Side-chain substitutions in a 68-residue minibinder

The target was a polymerase beta nucleotidyltransferase domain-containing protein from unclassified Candidatus Omnitrophota.

Target sequence: MLTLNKYQKIEIERVGGEYGLKLLLAYGSIARNMASPESDLDIAVLGEKEVSFDVLLEIYNRLSDIFKDKKEIDVKSLHHSDMLFRYYVMRDGILLYGNITDYNQYKFYAFRAYRDSRDLLRLEEILVDKRIKSLQEAFK

Starting binder sequence: SEESEEVIKEAEEFADEIIDKAENGDDSEIKVLFDFSDELLEFIKEKFDEETVNTVLEIFIDVFEEVL

Structure prediction before any mutation:
């Protein structure tokens, strides 16, 4: 279970404010209580605006100083991620920075987007199956 | 307030309808209902306090977790 001390809470608030973040979440094995002592800390961020790679690197460096007890830290932008990643982060993630309304609104968006994409994934599966059957018929 | 309680009740009834459609395999109706939920949320966000909005959001999120 991820538990923040007072220093970590204060520094995370500063990072969120300095970089204009809307949300900062921990996800992955730590968020699912499947972490070992060697587990990485996986972080996802959503900015008020698009977060550049240079800003992500700065956030990474700041979080590495905040979480010195973690083996390795990974930071990804929700803005530049696919719908499946967004869904998993919001399903499992622990909110470290951001207000609860912004969190709930983005979680609803992510769940809806995932639900909508299921029809496309199902259609894709059907089209692949039809192509396989067509090839099988051609080689009878 | 009474208005907030009524909106929460309406959201719960809407959620029950979505769950019922999902149990019957009516995926196209579920999509239409979720599209309508966006419009409903926008109206609620304009009219109600943050606590009520969060309660309704949590109801809709729980529906997604049930039907996904």
């Amino acid at each position: 279970m991820l538990t923040l001390n007072k220093y970590q809470k204060i520094e995370i608030e500063r990072v969120g404010g300095e970089y204009g973040l809307k949300l900062l979440l921990a996800y992955g094995s730590i968020a699912r209580n499947m972490a070992s002592p060697e587990s990485d800390l996986d972080i996802a961020v959503l900015g008020e605006k698009e977060v550049s790679f240079d800003v992500l690197l700065e956030i990474y460096n700041r979080l590495s100083d905040i979480f010195k007890d973690k083996k390795e830290i990974d930071v990804k932008s929700l803005h530049h991620s696919d719908m499946l990643f967004r869904y998993y982060v919001m399903r499992d993630g622990i909110l470290l920075y951001g207000n609860i309304t912004d969190y709930n609104q983005y979680k609803f968006y992510a769940f809806r987007a995932y639900r909508d994409s299921r029809d496309l994934l199902r259609l894709e599966e059907i089209l692949v199956d039809k192509r396989i059957k067509s090839l099988q018929e051609a080689f009878k | 307030s009474e208005e907030s309680e009524e909106v929460i009740k309406e959201a719960e009834e809407f959620a029950d309808e979505i769950i019922d459609k999902a149990e019957n395999g009516d995926d196209s109706e579920i999509k239409v209902l979720f599209d309508f939920s966006d419009e409903l949320l926008e109206f609620i966000k304009e009219k109600f306090d943050e606590e009520t909005v969060n309660t309704v959001l949590e109801i809709f999120i729980d529906v997604f977790e049930e039907v996904l």

All structures and outcomes below were computed from models of the binding interface, and none was measured.

1. F64R+E65R+L68A altered the binder's C-terminal end. F64 had rested against target F108, F111, R112 and R115, E65 had formed a salt bridge with target K107, and L68 had contacted target Y87, Y114 and R115. Swapping these in was predicted to weaken binding relative to the starting design. The variant could not be placed reliably, plausibly because it gave up nonpolar contact and brought positive charge to an already basic surface.

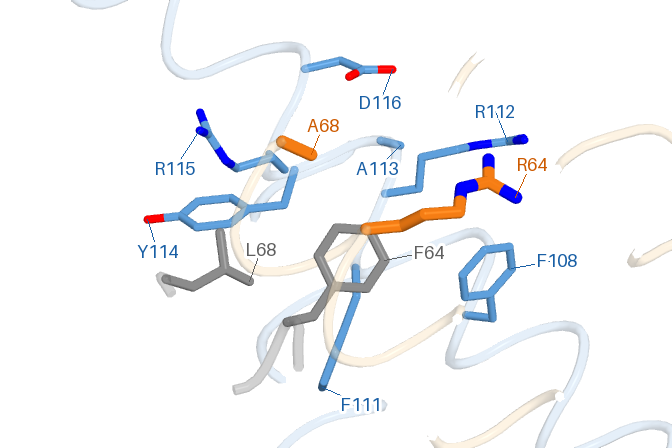
F64R and L68A, laid onto the earlier pose near target F108, F111, Y114 and R115, with old side chains gray, new ones orange and target residues blue. In every panel, a dashed line is a polar contact in that particular model; a bond that most other predictions lack is treated as absent in the text.

2. L41F+I61M replaced L41 in binder helix 2, which touched target F108, and I61 in helix 3, which touched target N104, K107, F108 and F111. The binder carrying them underperformed the starting design in predicted binding. Its position was uncertain, but longer side chains may have fitted poorly around target F108.

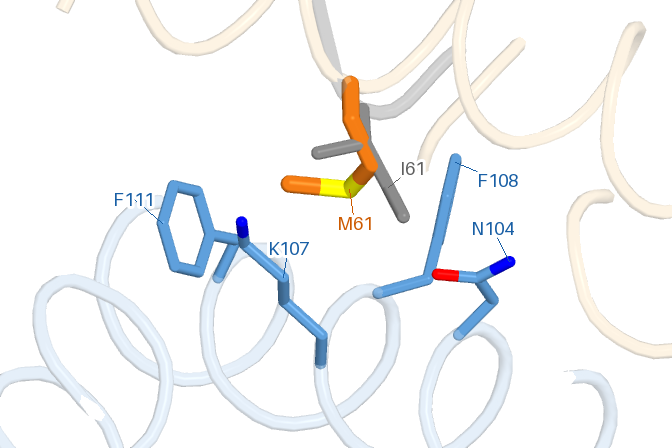
I61M beside target N104, K107, F108 and F111.

3. D27E+E58K lengthened binder D27, which formed salt bridges with target R115 and R122, and reversed the charge of E58, which grazed target N104. This variant was predicted to bind about as well as the starting design and was not kept. No dependable pose emerged, so the fate of the salt bridges was unknown.

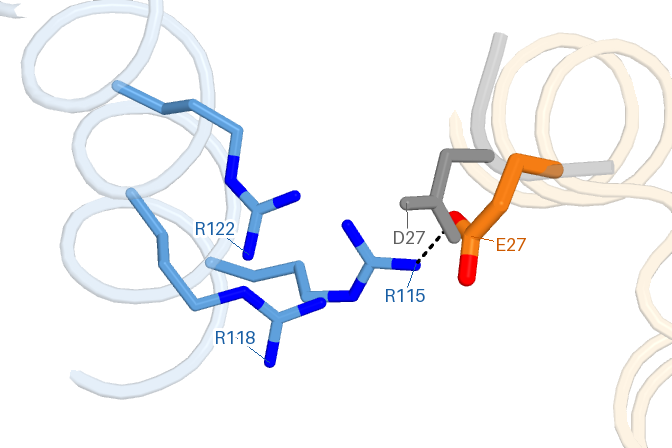
D27E with target R115, R118 and R122.

4. E50Q+E58F removed two acidic groups from binder helix 3, where E50 hydrogen-bonded to target T101 and E58 lay at the edge of target N104. Relative to the starting design, the predicted interaction was weaker. The binding geometry was unresolved, leaving open whether the lost charges or the added ring mattered.

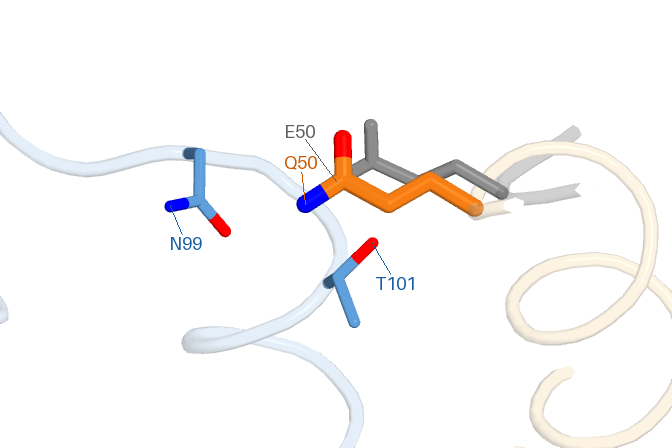
E50Q near target N99 and T101.

5. K45P+F60Y+L68F changed binder K45, which brushed target Q105, F60, which leaned on target F108, and L68, which met target Y87, Y114 and R115. Swapping these in left predicted binding roughly unchanged, and they were not retained. Proline usually disrupts a helix, but without a trustworthy pose the tie said little about whether any one substitution was tolerated.

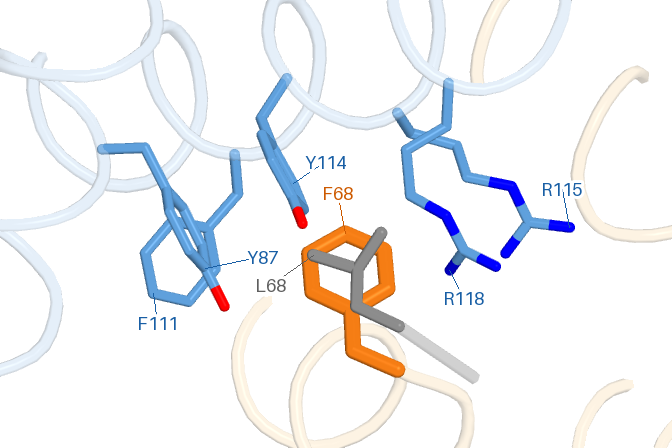
L68F among target Y87, F111, Y114, R115 and R118.

6. L57T+F64A+L68A shrank three hydrophobic binder residues. L57 had lain against target N104, Q105 and F108, F64 against target F108, F111, R112 and R115, and L68 against target Y87, Y114 and R115. The resulting binder fell short of the starting design in predicted binding. It had no well-defined placement, and the smaller side chains probably buried too little of the target's aromatic surface.

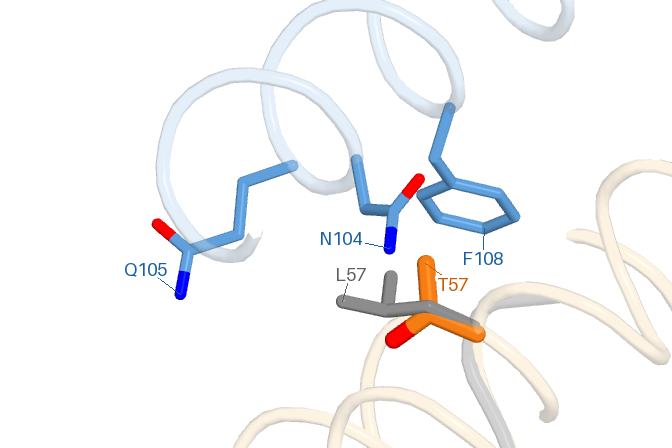
L57T, laid onto the earlier pose beside target N104, Q105 and F108.

7. L57E+E58N changed neighbors in binder helix 3: L57, in contact with target N104, Q105 and F108, and the peripheral E58, near target N104. This variant was predicted to bind worse than the starting design. Although its pose was unreliable, the result suggested, with variant 6, that position 57 preferred a nonpolar side chain.

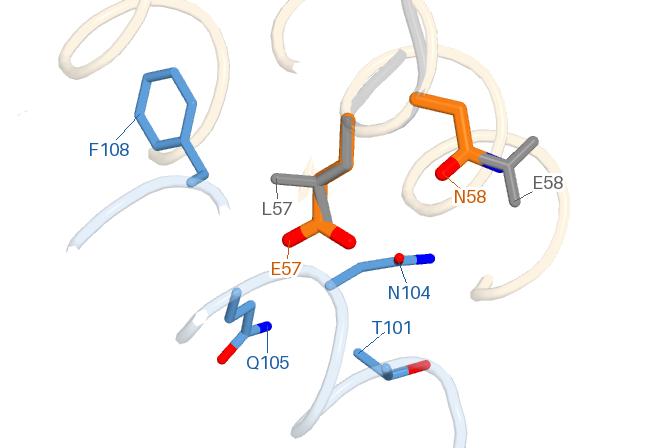
L57E and E58N, laid onto the earlier pose near target T101, N104, Q105 and F108.

8. D27Y+K31N+F60L replaced binder D27, paired with target R115 and R122, K31, marginally touching target D116 and D119, and F60, set against target F108. The predicted interaction was neither stronger nor weaker, so the starting design was kept. The binder shifted on the target. Y27 made no lasting contact, N31 hydrogen-bonded to target R115, and L60 still met target F108. The new bond may have offset the lost salt bridges.

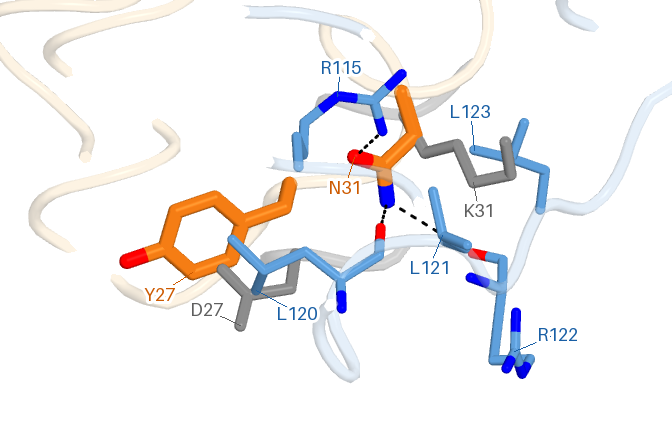
K31N and D27Y near target R115 and R122, with the old binder laid onto the new pose.

9. I30Y+E50Y+I61S changed binder I30, which skimmed target R115, E50, which hydrogen-bonded to target T101, and I61, which sat against target N104, K107, F108 and F111. Introducing them reduced predicted binding. The complex was poorly defined. Serine was probably too small and polar for the aromatic rings near position 61, although either tyrosine could also have contributed.

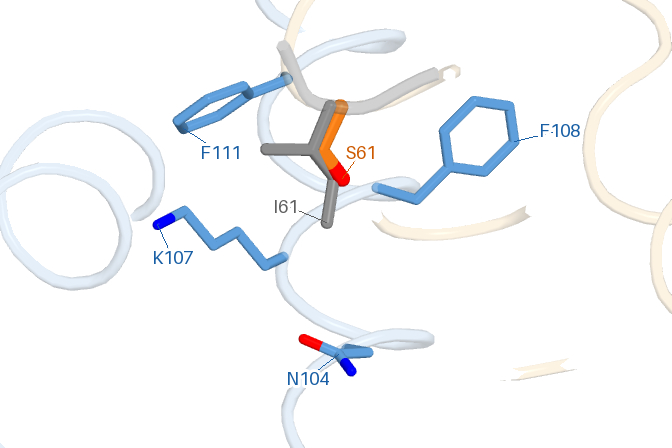
I61S, laid onto the earlier pose beside target N104, K107, F108 and F111.

10. S37W+L68E enlarged binder S37, which only grazed target F108, and put a charge at L68, which lay against target Y87, Y114 and R115. The binder carrying them underperformed the starting design in predicted binding. No reliable pose was obtained. Tryptophan may have crowded the interface, or glutamate may have been a poor partner for the target tyrosines.

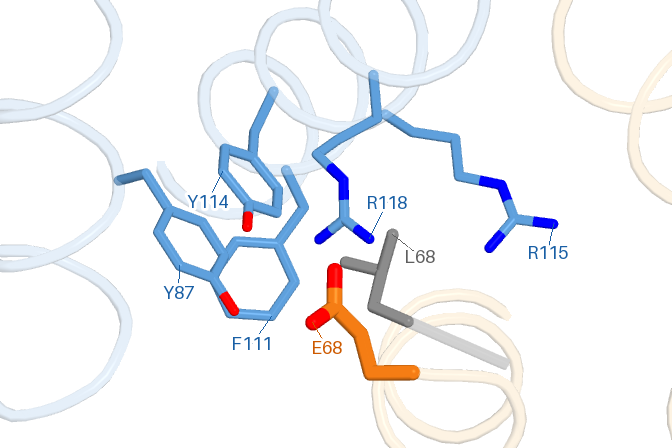
L68E near target Y87, F111, Y114, R115 and R118.

11. D27Q+K31Q+N54R neutralized binder D27, paired with target R115 and R122, and K31, loosely adjoining target D116 and D119. It also replaced N54, which touched target I100 and hydrogen-bonded to target T101 and N104. This variant was predicted to bind worse, and its placement was doubtful. Because losing D27 had accompanied a tie in variant 8, disruption of the short polar contacts at position 54 was a plausible cause.

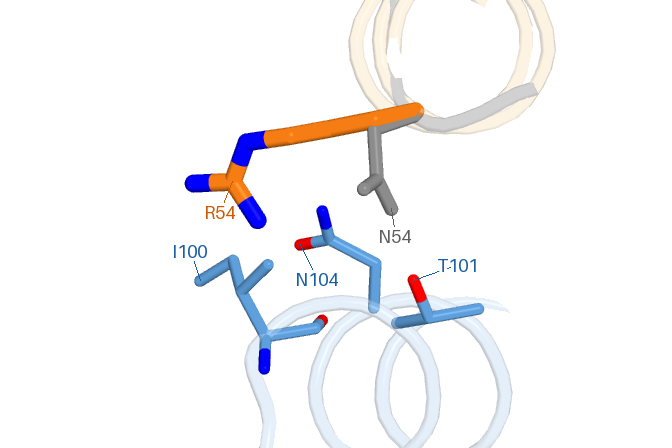
N54R, laid onto the earlier pose near target I100, T101 and N104.

12. I30V+F64L trimmed binder I30, at the fringe of target R115, and F64, against target F108, F111, R112 and R115. Relative to the starting design, the predicted interaction was far stronger, and this became the best design so far. V30 remained peripheral and L64 kept all of the phenylalanine's partners. Binder F34 gained contact with target F108, while E65 lost its salt bridge to target K107. Leucine may have let the helices settle more closely while preserving nonpolar coverage that alanine and arginine could not supply, although its effect was not separated from that of I30V.

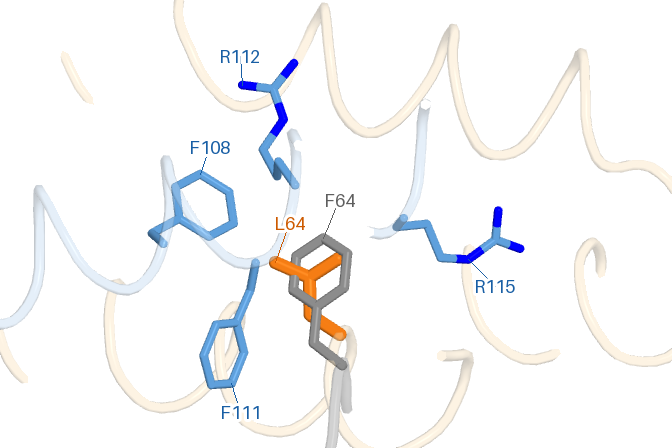
F64L among target F108, F111, R112 and R115.

13. D38R+L41W+I61Y reversed the charge of binder D38, which formed a salt bridge with target R112, and enlarged L41 and I61, which both touched target F108. Swapping these in left the binder far weaker in prediction than variant 12. It could not be docked with confidence. Likely causes were repulsion from target R112 and crowding around target F108, the latter echoing variant 2.

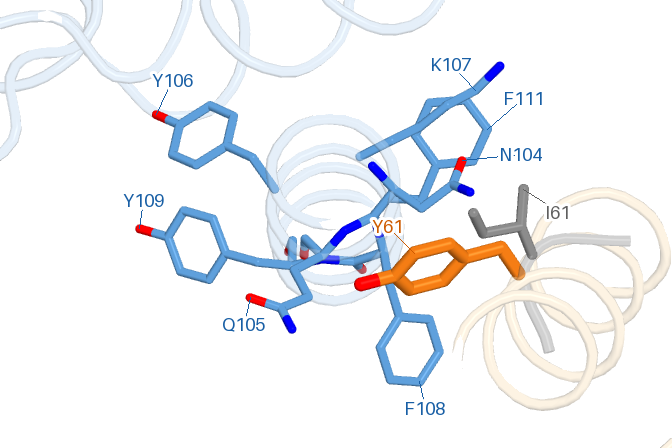
I61Y, laid onto the earlier pose near target N104, K107, F108 and F111.

14. E3T+D27E+I61V changed binder E3, which made no stable target contact, D27, which paired with target R115 but lay near the like-charged target D119, and I61, which met target N104, K107, F108 and F111. The binder carrying them outperformed variant 12 in predicted binding and became the best design so far. T3 stayed off the interface, E27 kept the salt bridge without the close like charge, and V61 kept its partners except N104. Salt bridges formed from binder K31 to target D116 and from binder E65 to target K107. Binder K45 gained a hydrogen bond to target Q105, while N54 lost one to target T101. Valine, compact but still nonpolar, may have allowed a closer fit, though credit could not be assigned within the set.

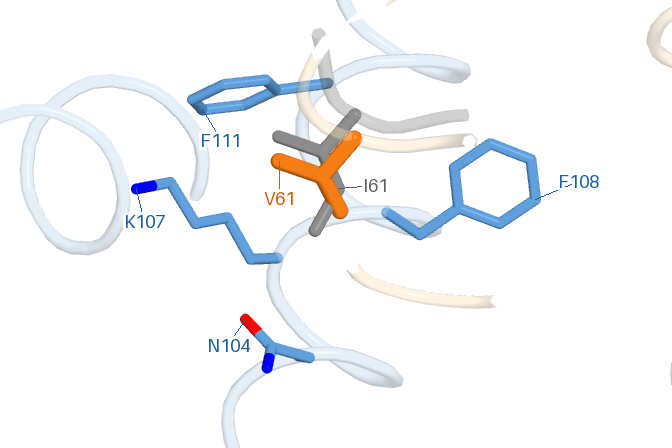
I61V beside target N104, K107, F108 and F111.

15. E50D+E65P shortened binder E50, hydrogen-bonded to target T101, and replaced E65, which paired with target K107 and touched target F111. This variant was predicted to bind far worse than variant 14. D50 preserved the contacts with target T101, whereas P65 made no persistent contact. Proline was the likelier cause, since it removed the salt bridge and could distort the end of helix 3.

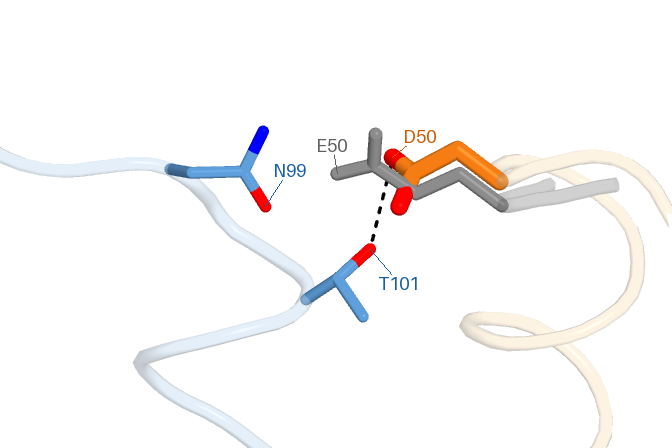
E50D near target N99 and T101.

16. D38E+E58V+L64F changed binder D38, paired with target R112, E58, lightly touching target I100 and N104, and L64, against target F108, F111 and R112. Relative to variant 14, the predicted interaction was much weaker. E38 kept the salt bridge and reached target F108, V58 stayed marginal, and F64 no longer met target R112. Despite some new contacts elsewhere, binder F34 left target F108, and hydrogen bonds from binder K45 to target Q105 and from the binder V67 backbone to target R115 disappeared. The F34 change reversed that in variant 12, supporting the inference that phenylalanine at 64 hindered the fit.

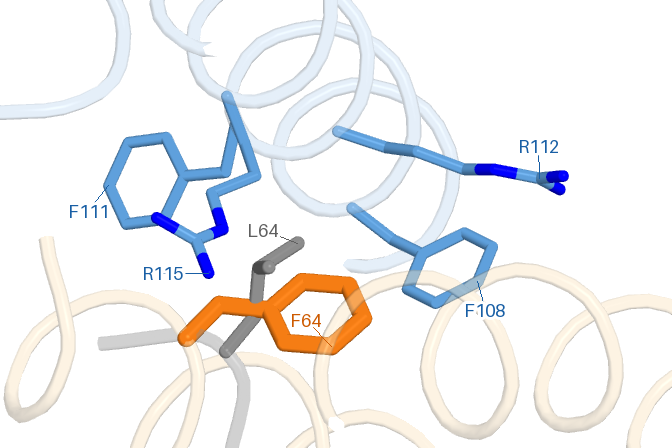
L64F among target F108, F111, R112 and R115.

17. V30F+V67L+L68D altered three binder residues around target R115. V30 had skimmed it, V67 had touched it and bonded to it through the backbone, and L68 had covered it along with target Y87 and Y114 while its backbone bonded to target R118. Introducing them sharply reduced predicted binding relative to variant 14. F30 pressed against target R115 and L67 kept the valine's contacts, but D68 made only a hydrogen bond to target Y87. Salt bridges from binder K31 to target D116 and from binder D35 to target R112 were lost. The terminal position probably needed nonpolar bulk, and F30 may also have displaced helix 2.

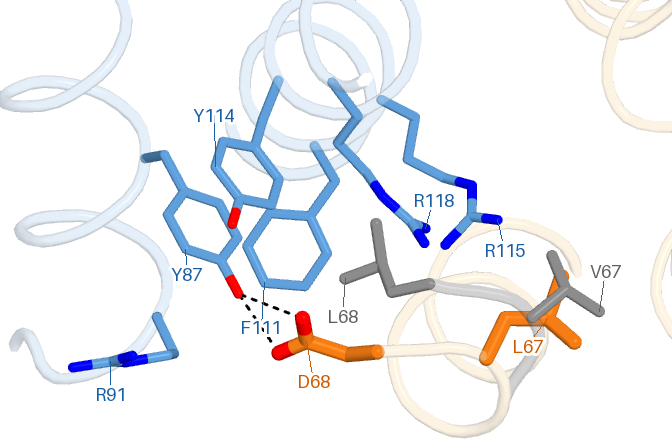
L68D and V67L near target Y87, Y114, R115 and R118.

18. E50D+E58V changed binder E50, hydrogen-bonded to target T101, and E58, at the margin of target I100 and N104. The binder carrying them outperformed variant 14 in predicted binding and became the best design so far. D50 maintained its bond, V58 only grazed target N104, and binder D35 no longer sat close to the like-charged target D116. These small changes did not clearly explain the gain. The result did point to E65P in variant 15, and to D38E or L64F in variant 16, as the likely liabilities.

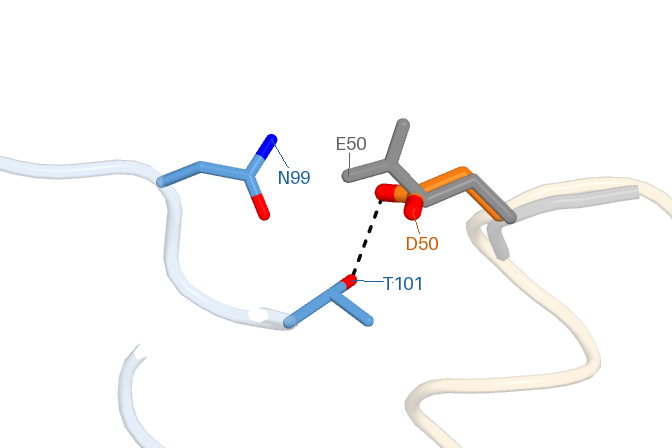
E50D beside target N99 and T101.

19. F14I+A22F+L41I changed F14 and A22 in binder helix 1, neither in steady contact with the target, and L41, which touched target F108. This variant was predicted to bind better than variant 18 and was kept. I14 remained off the interface, F22 just reached target R115, and I41 stayed against target F108. Binder F34 gained contact with target R112 and the D50 backbone bonded to target T101, while binder S37 and L57 lost contact with target F108. Repacking within the binder may have adjusted its fit, but the individual contributions were unresolved.

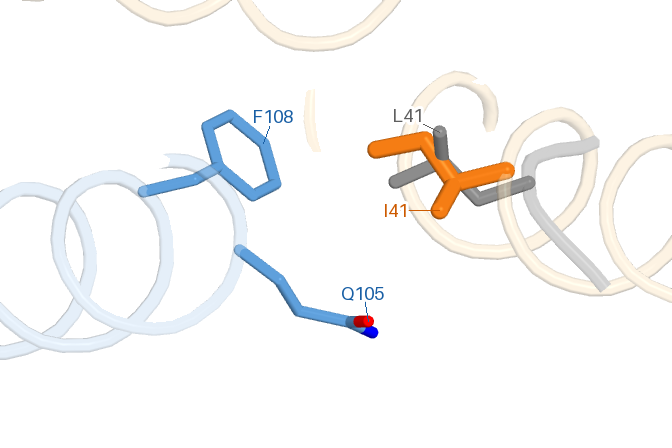
L41I near target Q105 and F108.

Variant 19 was the best design overall, carrying E3T+F14I+A22F+D27E+I30V+L41I+E50D+E58V+I61V+F64L. Its interface was modelled with confidence, and its predicted binding was far stronger than that of the starting design.

Final binder sequence: SETSEEVIKEAEEIADEIIDKFENGDESEVKVLFDFSDELIEFIKEKFDDETVNTVLVIFVDVLEEVL

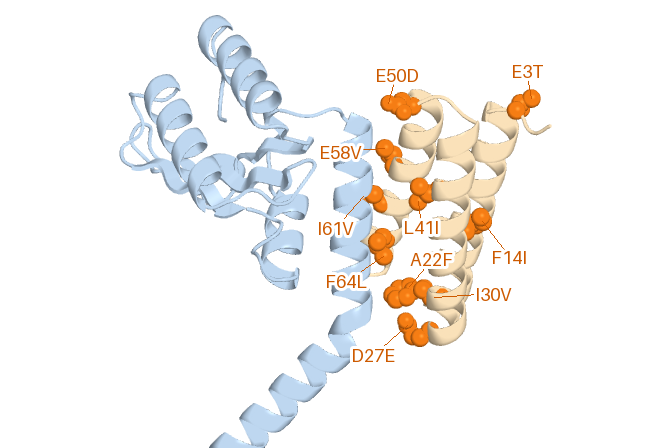
The final complex, with the target pale blue, the binder pale orange and side chains that differ from the start shown as orange spheres.

The predictions favored a close-fitting nonpolar surface over target F108 and F111, supplied by binder F34, I41, F60, V61 and L64. Moderate aliphatic side chains did best at 41, 61 and 64, and binder L68 extended the surface to target Y87, Y114 and R115. Around it, they favored acidic residues facing the target's basic ones: binder E27 with R115 and R118, D35 and D38 with R112, and E65 with K107. At one end, the binder backbone at 67 and 68 bonded to target R115 and R118. At the other, binder K45, D50 and N54 hydrogen-bonded to target Q105, T101 and N104, respectively, beside a nonpolar L57.

The predictions disfavored aromatic residues at binder positions 30, 41, 61 and 64, very small or polar residues at 57, 61, 64 and 68, arginine at 38, 54 or 65, and proline at 65. Because every variant combined substitutions and many lacked a reliable pose, these position-specific preferences remained inferences.